Tuning an antibody Fv against a Bdellovibrio Aha1-like protein

The target is a Bdellovibrio protein containing an Activator of Hsp90 ATPase homologue 1/2-like C-terminal domain. Its site spans helices, strands and loops, mixing many acidic side chains with aromatic ones and a few lysines.

Target sequence: MKDSIELSINLKASSGWIWNALTDRGELENWWSESVVLEPKVGGAFKEPWMDDEGDKQMASGKVVKLKKEQFITFTWREKSWPKTAVTECTFTIEDTGKERVLTLEHSGWDTLPAEIRAKTIKDFKVGWGYHLKELKSYLDD

Starting antibody Fv: VH: QVQLVQSGAEVKKPGASVKVSCKAFGYTIDSFPMHWVRQAPGQGLEWVGWIGGKRGRTNYAQKFQGRVTMTRDTSISTAYMELSRLRSDDTAVYYCARDTHWTGALGIWGQGTMVTVSS VL: DIQMTQSPSSVSASVGDRVTIACRASESVRNYVNWYQQRPGKAPQLLIYAADNLKSGVPSRFSGSGSGTDFTLTINSLQPEDFATYYCQQNHRYPNTFGGGTKLEIK

Co-folded model of the target and the binder:
């Protein structure tokens, strides 16, 4: 089994609407987070400030590596608490099958994390991505 | 550190409205959705709805649609739930609860506000 | 709406016992089930999210399992502070419905 997360959802929305939902701040707050930024240009920022249950501020951050409008966006992902050598990579891919669009999230690079936290981190991210993607589907399928 | 503190108990007559407040400490109130859950005396928990997003998007359970309004005031870190056209079966403890990062589970709860509806 | 059916509605047990509480969804909720503990006169507290993930600070004697429609909360070696009412909740679809509760009483 690969150490990558791969999750897909089927969407009725157009590729343009899905793209907007992934890249517009006003749209991202409807399904991902009220504070997330994903700027759709090479070198664009990815940021997700968040707060843990103890009230301590945390930050996920990265940069957009490559994209093609309405088709895919790839960006890096680091957590503030990770060693500086730890970096993962996310790709959202939109595929148009004619009747529906398939949005796939792939999140890889987990082998850059210390081995002792890797399995739990992958499990936590799979839970979190699963939750966000179902919120996105609910939002877009209205 | 993170805490939700609700307004005090209310006694109302049928047909009136009630507005319960929930003040957040230790985080920025528009950073996470705020849910409202009620519990009638001796009964289980019932999800009422939530407010989230920078623009305050709402999602209400169908049975409350048209009677409930959820708002918030970020300048004073306070969320509100207003329930109108009260009936005796609206008598319950009303809880605010914060959505948890990435899970959607309700990790932080207010202490509850008893709303009693009686003639 | 997705119905969440808990069983049993109440259970009597002794300190040290192992208790299992079941929750059944009327349709698949994948792994989107959360478990809450509510002591008398108190707000609920989150124990478990996403079926089997223990919230930080919750004792390891609590565990969750299940996927799809059938879910279980297990308390190993019951302690005096565990006598409370337990609720499952699905957050797969809105409204995020709760189960009817299971009251755990001292025998």
């Amino acid at each position: 089994m690969k150490d990558s997360i791969e999750l897909s959802i089927n969407l009725k929305a157009s590729s343009g609407w899905i793209w907007n939902a992934l890249t517009d701040r006003g749209e991202l707050e409807n399904w991902w987070s009220e504070s997330v930024v994903l700027e759709p240009k090479v070198g664009g920022a990815f940021k997700e400030p968040w707060m843990d249950d103890e009230g301590d501020k945390q930050m996920a951050s990265g940069k957009v590596v490559k994209l093609k409008k309405e088709q895919f966006i790839t960006f890096t992902w680091r957590e503030k608490s990770w060693p500086k050598t730890a970096v993962t990579e996310c790709t959202f891919t939109i595929e148009d099958t004619g009747k529906e669009r398939v949005l796939t999230l792939e999140h890889s690079g987990w082998d850059t994390l210390p081995a002792e936290i890797r399995a739990k981190t992958i499990k936590d991210f799979k839970v979190g991505w699963g939750y966000h993607l179902k919120e996105l589907k609910s939002y877009l399928d209205d | 550190q993170v805490q939700l503190v609700q307004s005090g108990a209310e006694v109302k007559k049928p047909g009136a409205s009630v507005k319960v407040s929930c003040k957040a400490f230790g985080y920025t109130i528009d950073s996470f959705p705020m849910h409202w859950v009620r519990q009638a005396p001796g009964q289980g928990l019932e999800w009422v709805g939530w407010i989230g997003g920078k623009r305050g998007r709402t999602n209400y359970a169908q049975k409350f649609q048209g009677r409930v309004t959820m708002t918030r005031d970020t300048s004073i870190s306070t969320a509100y739930m207003e329930l109108s056209r009260l009936r005796s079966d609206d008598t319950a403890v009303y809880y605010c609860a914060r959505d948890t990062h990435w899970t959607g589970a309700l990790g932080i709860w207010g202490q509850g506000t008893m709303v009693t509806v009686s003639s | 709406d997705i119905q969440m059916t808990q069983s049993p509605s109440s259970v009597s047990a002794s300190v040290g016992d192992r208790v299992t509480i079941a929750c059944r969804a009327s349709e698949s909720v994948r792994n989107y089930v959360n478990w809450y503990q509510q002591r008398p006169g108190k707000a609920p507290q989150l124990l478990i999210y996403a079926a089997d993930n223990l919230k930080s600070g919750v004792p390891s004697r609590f565990s969750g399992s299940g996927s799809g429609t059938d879910f279980t909360l297990t308390i190993n070696s019951l302690q005096p502070e565990d006598f409370a009412t337990y609720y499952c909740q699905q957050n797969h679809r809105y409204p995020n419905t709760f189960g009817g509760g299971t009251k755990l009483e001292i025998k």

Binder residues carry the label VH or VL, and all others belong to the target. Numbering is sequential along each chain and follows no antibody scheme. All structures and binding effects here are computed, not measured, and may be mistaken.

Is the interaction with the target likely to be reinforced by VL Y49→F?

Prediction: No, likely undermined. This framework tyrosine only grazes D124, yet with phenylalanine the complex cannot be modelled reliably. The hydroxyl may matter, though the contacts do not show why.

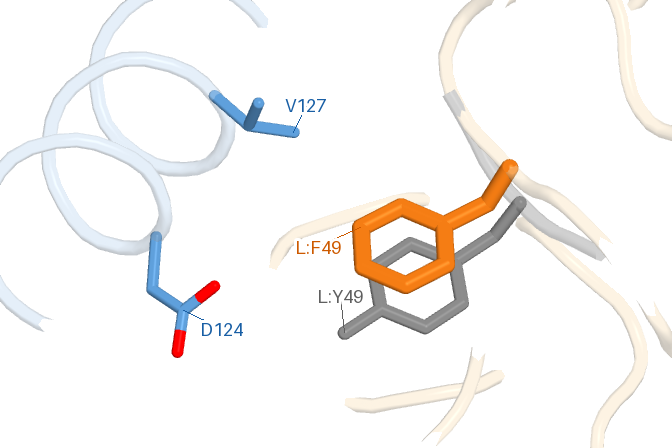
VL Y49→F near D124 and V127, with the old side chain gray, the new one orange and target residues blue. These views use one predicted model apiece and draw its polar contacts as dashes; some don't hold up in repeat predictions, and the text doesn't count them.

Does VH R55→Y make this Fv a better binder?

Prediction: No, it is about the same. The CDR-H2 arginine forms a salt bridge with E29, whereas tyrosine hydrogen-bonds to that glutamate and rests against it, apparently an even trade. The starting Fv remains the working design.

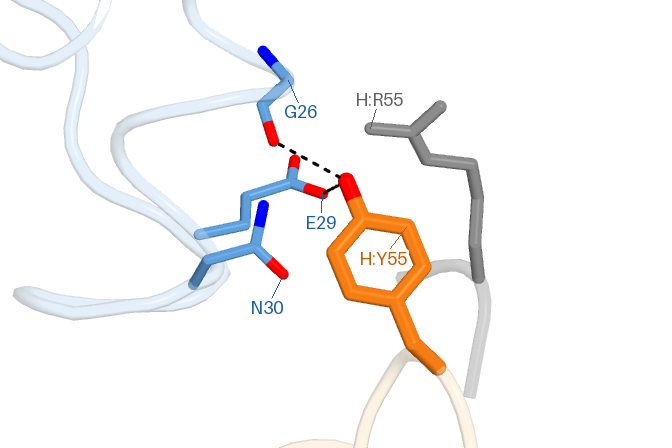
VH R55→Y near target G26, E29 and N30.

Any binding penalty from VH S31→Q?

Prediction: None; it is a bonus. Serine in CDR-H1 brushes E34, and the longer glutamine also just reaches M51. Meanwhile VH R57 shifts its hydrogen bond to the backbone of N30, lies against Y139 and gains a salt bridge with D142, so the benefit may be indirect. The substitution joins the working design.

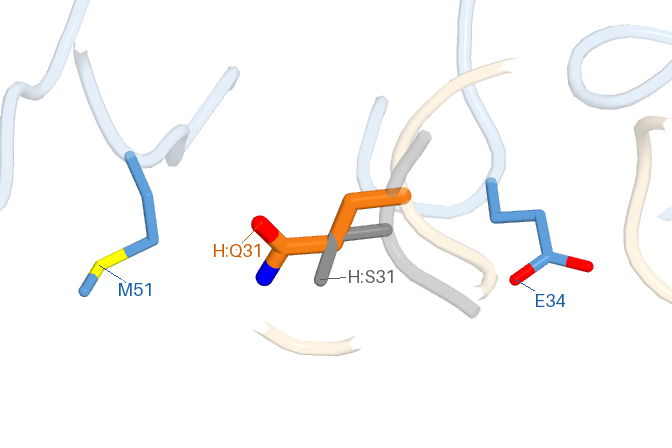
VH S31→Q near target E34 and M51.

Suppose you need a binder at least as good as the working design. Does the VL N53→Q candidate clear that bar?

Prediction: No, it falls far short. The CDR-L2 asparagine lightly touches K123, D124 and V127. Glutamine keeps the amide but yields no dependable binding arrangement, which suggests that its extra length fits poorly.

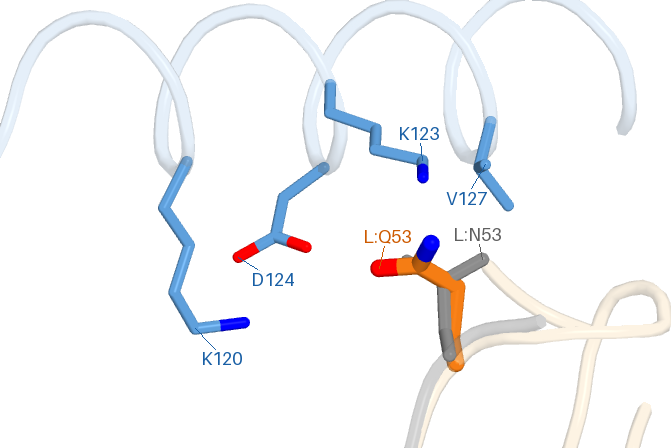
VL N53→Q near target K120, K123, D124 and V127.

Should VH G53→L together with VL D52→G go into the affinity-maturation round?

Prediction: No; the pair seems to undermine binding severely. VH G53 in CDR-H2 sits near E29 and E34, while VL D52 in CDR-L2 forms a salt bridge with K123. The candidate cannot be placed confidently on the target. Crowding by leucine, loss of the charge pair, or both could be responsible.

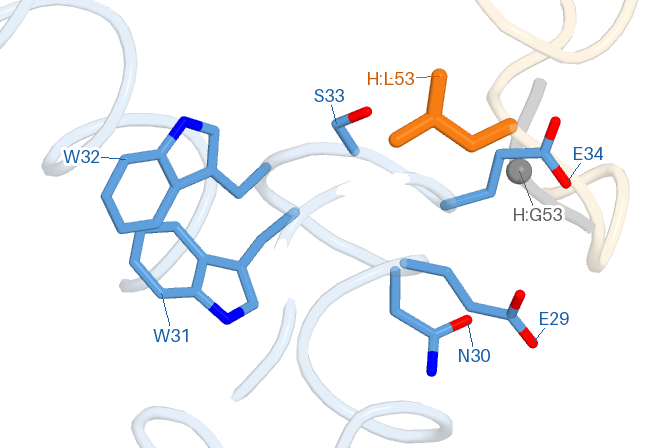
VH G53→L near the target stretch from E29 to E34.

True or false: VL Y32→V would boost the binder's affinity for the target.

Prediction: False; affinity drops sharply. The CDR-L1 tyrosine lies against G130 and Y131 and hydrogen-bonds to their backbone. Valine lacks both the ring and the hydroxyl, which may be why no convincing complex emerges.

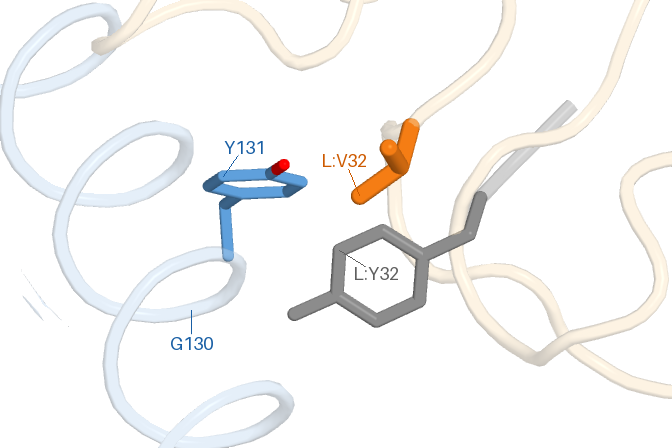
VL Y32→V near target G130 and Y131.

Is VL N53→P likely to reinforce the interaction?

Prediction: No, likely undermined, and badly. Proline presses against K123 in place of asparagine's light contacts along that helix. Elsewhere, hydrogen bonds disappear from VH R57 to the N30 backbone and from VH W102 to E48 and H132. Proline's rigid backbone may shift how the whole Fv sits.

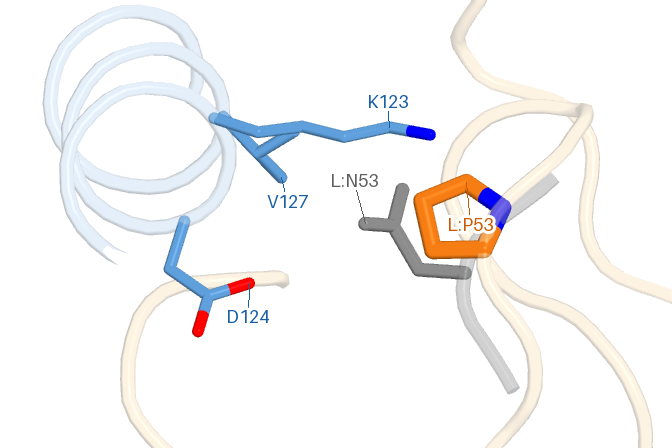
VL N53→P near target K123, D124 and V127.

Does VH G52→R make for a better binder?

Prediction: Yes, a far better one. This CDR-H2 glycine has no lasting contact with the target. Arginine hydrogen-bonds to the E29 backbone, leans on N30 and forms a salt bridge with E34, so a long, positive side chain seems to suit this acidic patch. VH R57 loses its bridge to D142 but adds a hydrogen bond to N30, while VH R98 bonds to the M51 backbone and VH T100 meets D53. The substitution is carried forward.

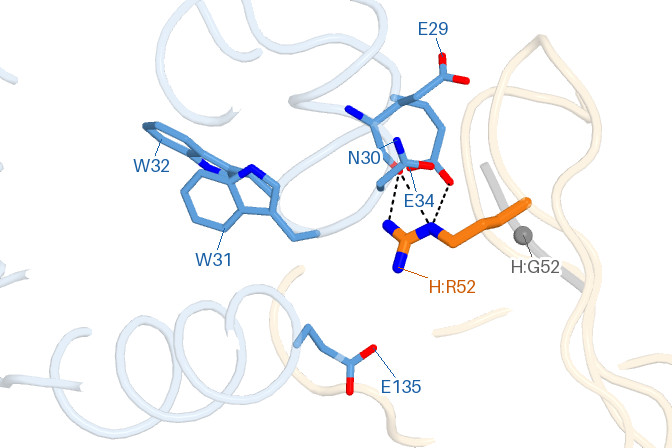
VH G52→R near target E29, N30, W31, E34 and E135.

Any binding penalty from combining VH D99→E and VH W102→A?

Prediction: None; the pair is a bonus. In CDR-H3, the aspartate only skims D53 and Y131, whereas the longer glutamate hydrogen-bonds to Y131. The tryptophan bonds to E48 and H132 and nestles against W77, F125, G128 and W129, but alanine keeps only a contact with H132. Other contacts form, including VH Q31 with W50 and VH R52 with W31, so a resettled interface may offset the loss. Neither substitution can be credited alone, and both enter the working design.

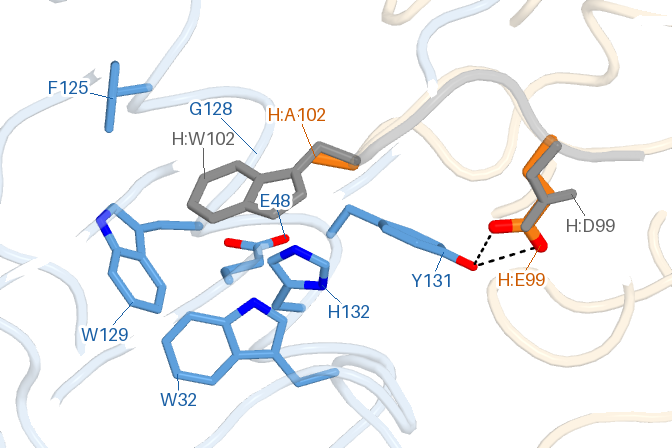
VH D99→E and VH W102→A near target E48, F125, W129, Y131 and H132.

Is the VH R98→K candidate at least as good as the working design?

Prediction: Yes, it roughly matches it. Lysine at this CDR-H3 position keeps the salt bridge with D53 but loses arginine's hydrogen bond to the M51 backbone, while VH V2 gains contact with D53. The positive charge may be what counts. Arginine stays.

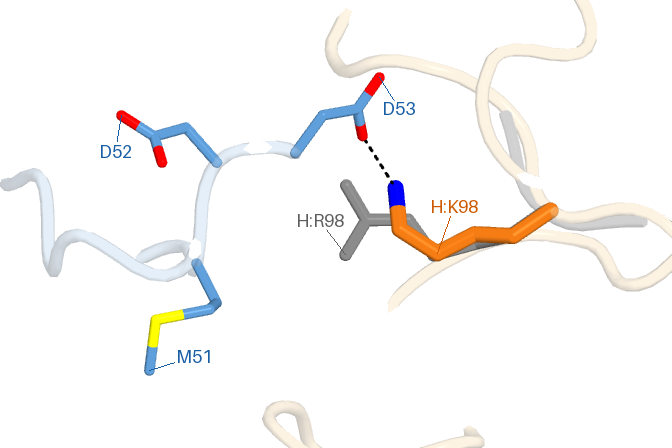
VH R98→K near target M51, D52 and D53.

Should VL S56→Y go into the affinity-maturation round?

Prediction: Optional; binding seems unaffected. The CDR-L2 serine scarcely reaches E54, and tyrosine lies against it. Extra contact with this loop glutamate apparently adds little, and the working design keeps serine.

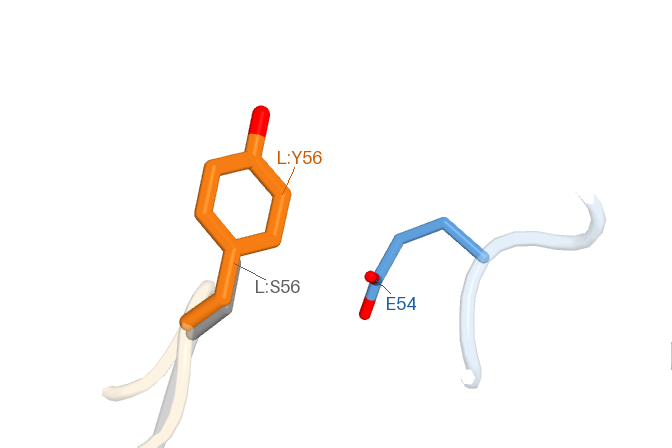
VL S56→Y near target E54.

True or false: VL N53→V with VL Y94→H would boost affinity.

Prediction: False; affinity stays about level. Valine retains light contact with K123 and V127. In CDR-L3, tyrosine rests on E135 and hydrogen-bonds to it, whereas histidine only grazes it. Both substitutions may be tolerated, or their effects may cancel. Neither is kept.

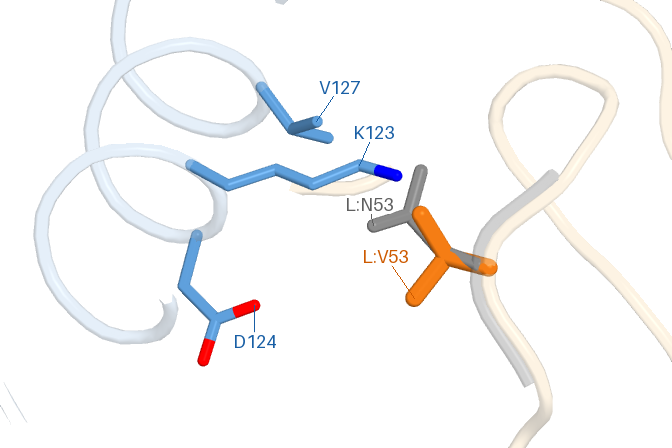
VL N53→V near target K123, D124 and V127.

Is the interaction likely to be reinforced by VH Y27→F?

Prediction: No, likely left as is. Either ring at this CDR-H1 position sits against M51, so the hydroxyl seems dispensable. VH Q31 loses a hydrogen bond to S35, and VH V2 gains contact with D53. Tyrosine stays.

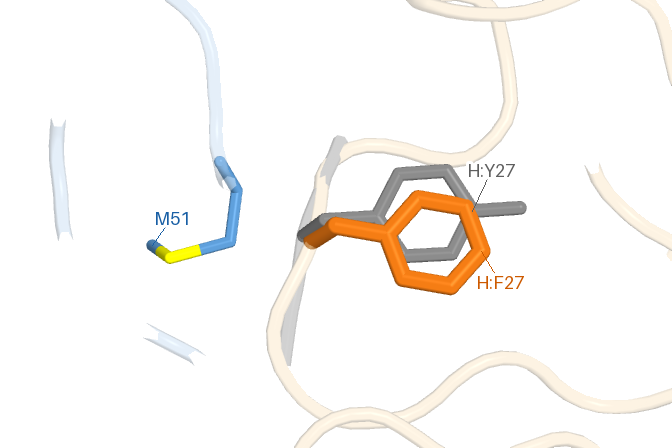
VH Y27→F near target M51.

Do VH R52→G and VL N53→Y together make a better binder?

Prediction: No, a much worse one. In the working design, VH R52 engages E29, N30 and W31, and its salt bridge is now with E135. Glycine leaves only a glancing touch on E34, and VH Q31 loses its hold on S35 and W50. The new tyrosine presses on K123, which asparagine only brushes. Removing arginine probably hurts, given its earlier effect, but the bulky ring may contribute too.

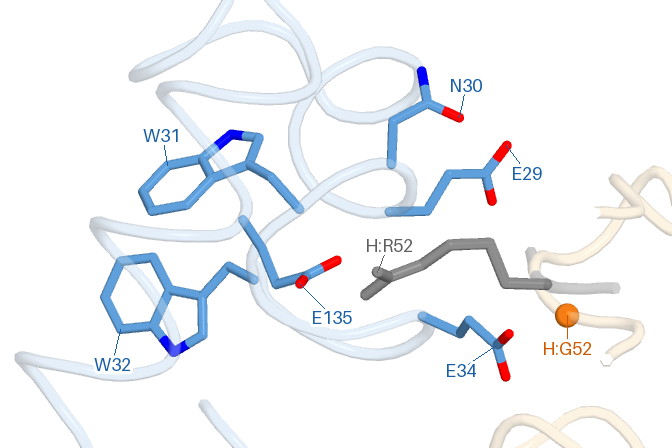
VH R52→G near target E29, N30, W31, E34 and E135.

Any binding penalty from VH T100→D?

Prediction: Yes, a penalty. The CDR-H3 threonine sits against D53 and hydrogen-bonds to it. Aspartate puts a negative charge beside that acid, and the likely repulsion may explain why CDR-H1 also loses contacts with E34, W50 and M51. Threonine stays.

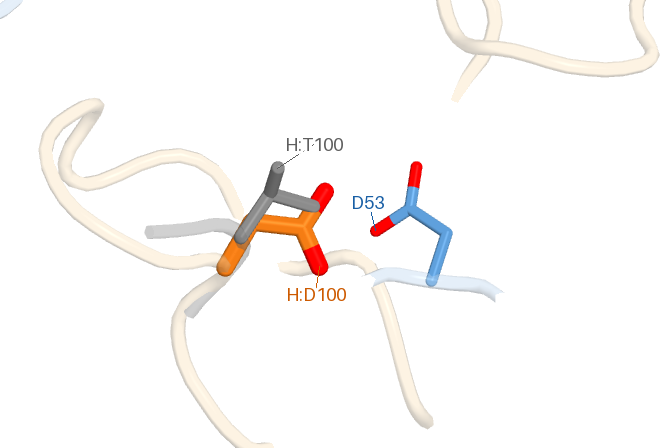
VH T100→D near target D53.

The best design overall carries VH S31→Q, G52→R, D99→E and W102→A, with VL unchanged. It is predicted to bind far better than the starting Fv, and its interface is modelled with confidence.

Final sequence: VH: QVQLVQSGAEVKKPGASVKVSCKAFGYTIDQFPMHWVRQAPGQGLEWVGWIRGKRGRTNYAQKFQGRVTMTRDTSISTAYMELSRLRSDDTAVYYCARETHATGALGIWGQGTMVTVSS VL: DIQMTQSPSSVSASVGDRVTIACRASESVRNYVNWYQQRPGKAPQLLIYAADNLKSGVPSRFSGSGSGTDFTLTINSLQPEDFATYYCQQNHRYPNTFGGGTKLEIK

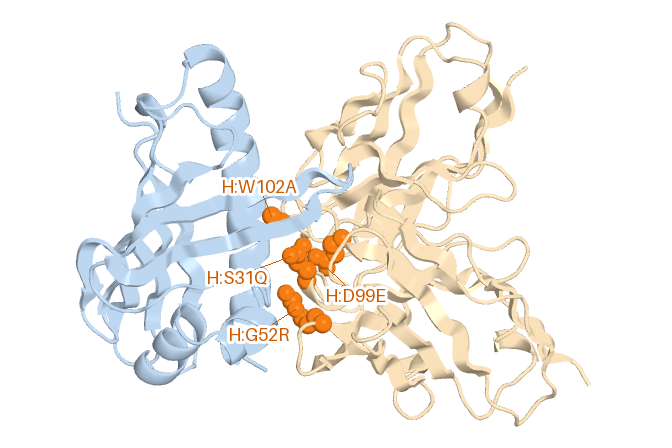
The whole final complex, with the target pale blue, the binder pale orange and side chains that differ from the start as orange spheres.

For this target, the predictions favor a VH that meets the acidic surface with positive or neutral polar side chains. The clearest case is arginine at VH 52, reaching E29, N30 and a nearby glutamate. They also favor glutamine at VH 31 beside W50 and M51, and threonine over aspartate at VH 100, facing D53. Glutamate at VH 99 and alanine at VH 102 are supported only as a pair. VH 98 accepts arginine or lysine, VH 55 arginine or tyrosine, and VH 27 tyrosine or phenylalanine.

In VL, the predictions favor keeping the tyrosines at 32 and 49 against the helix bearing V127 and G130, and a compact residue such as asparagine at 53. They argue against glutamine or proline at VL 53, against an acid at VH 100, and against combining a bulky VH 53 with loss of the VL D52 salt bridge to K123.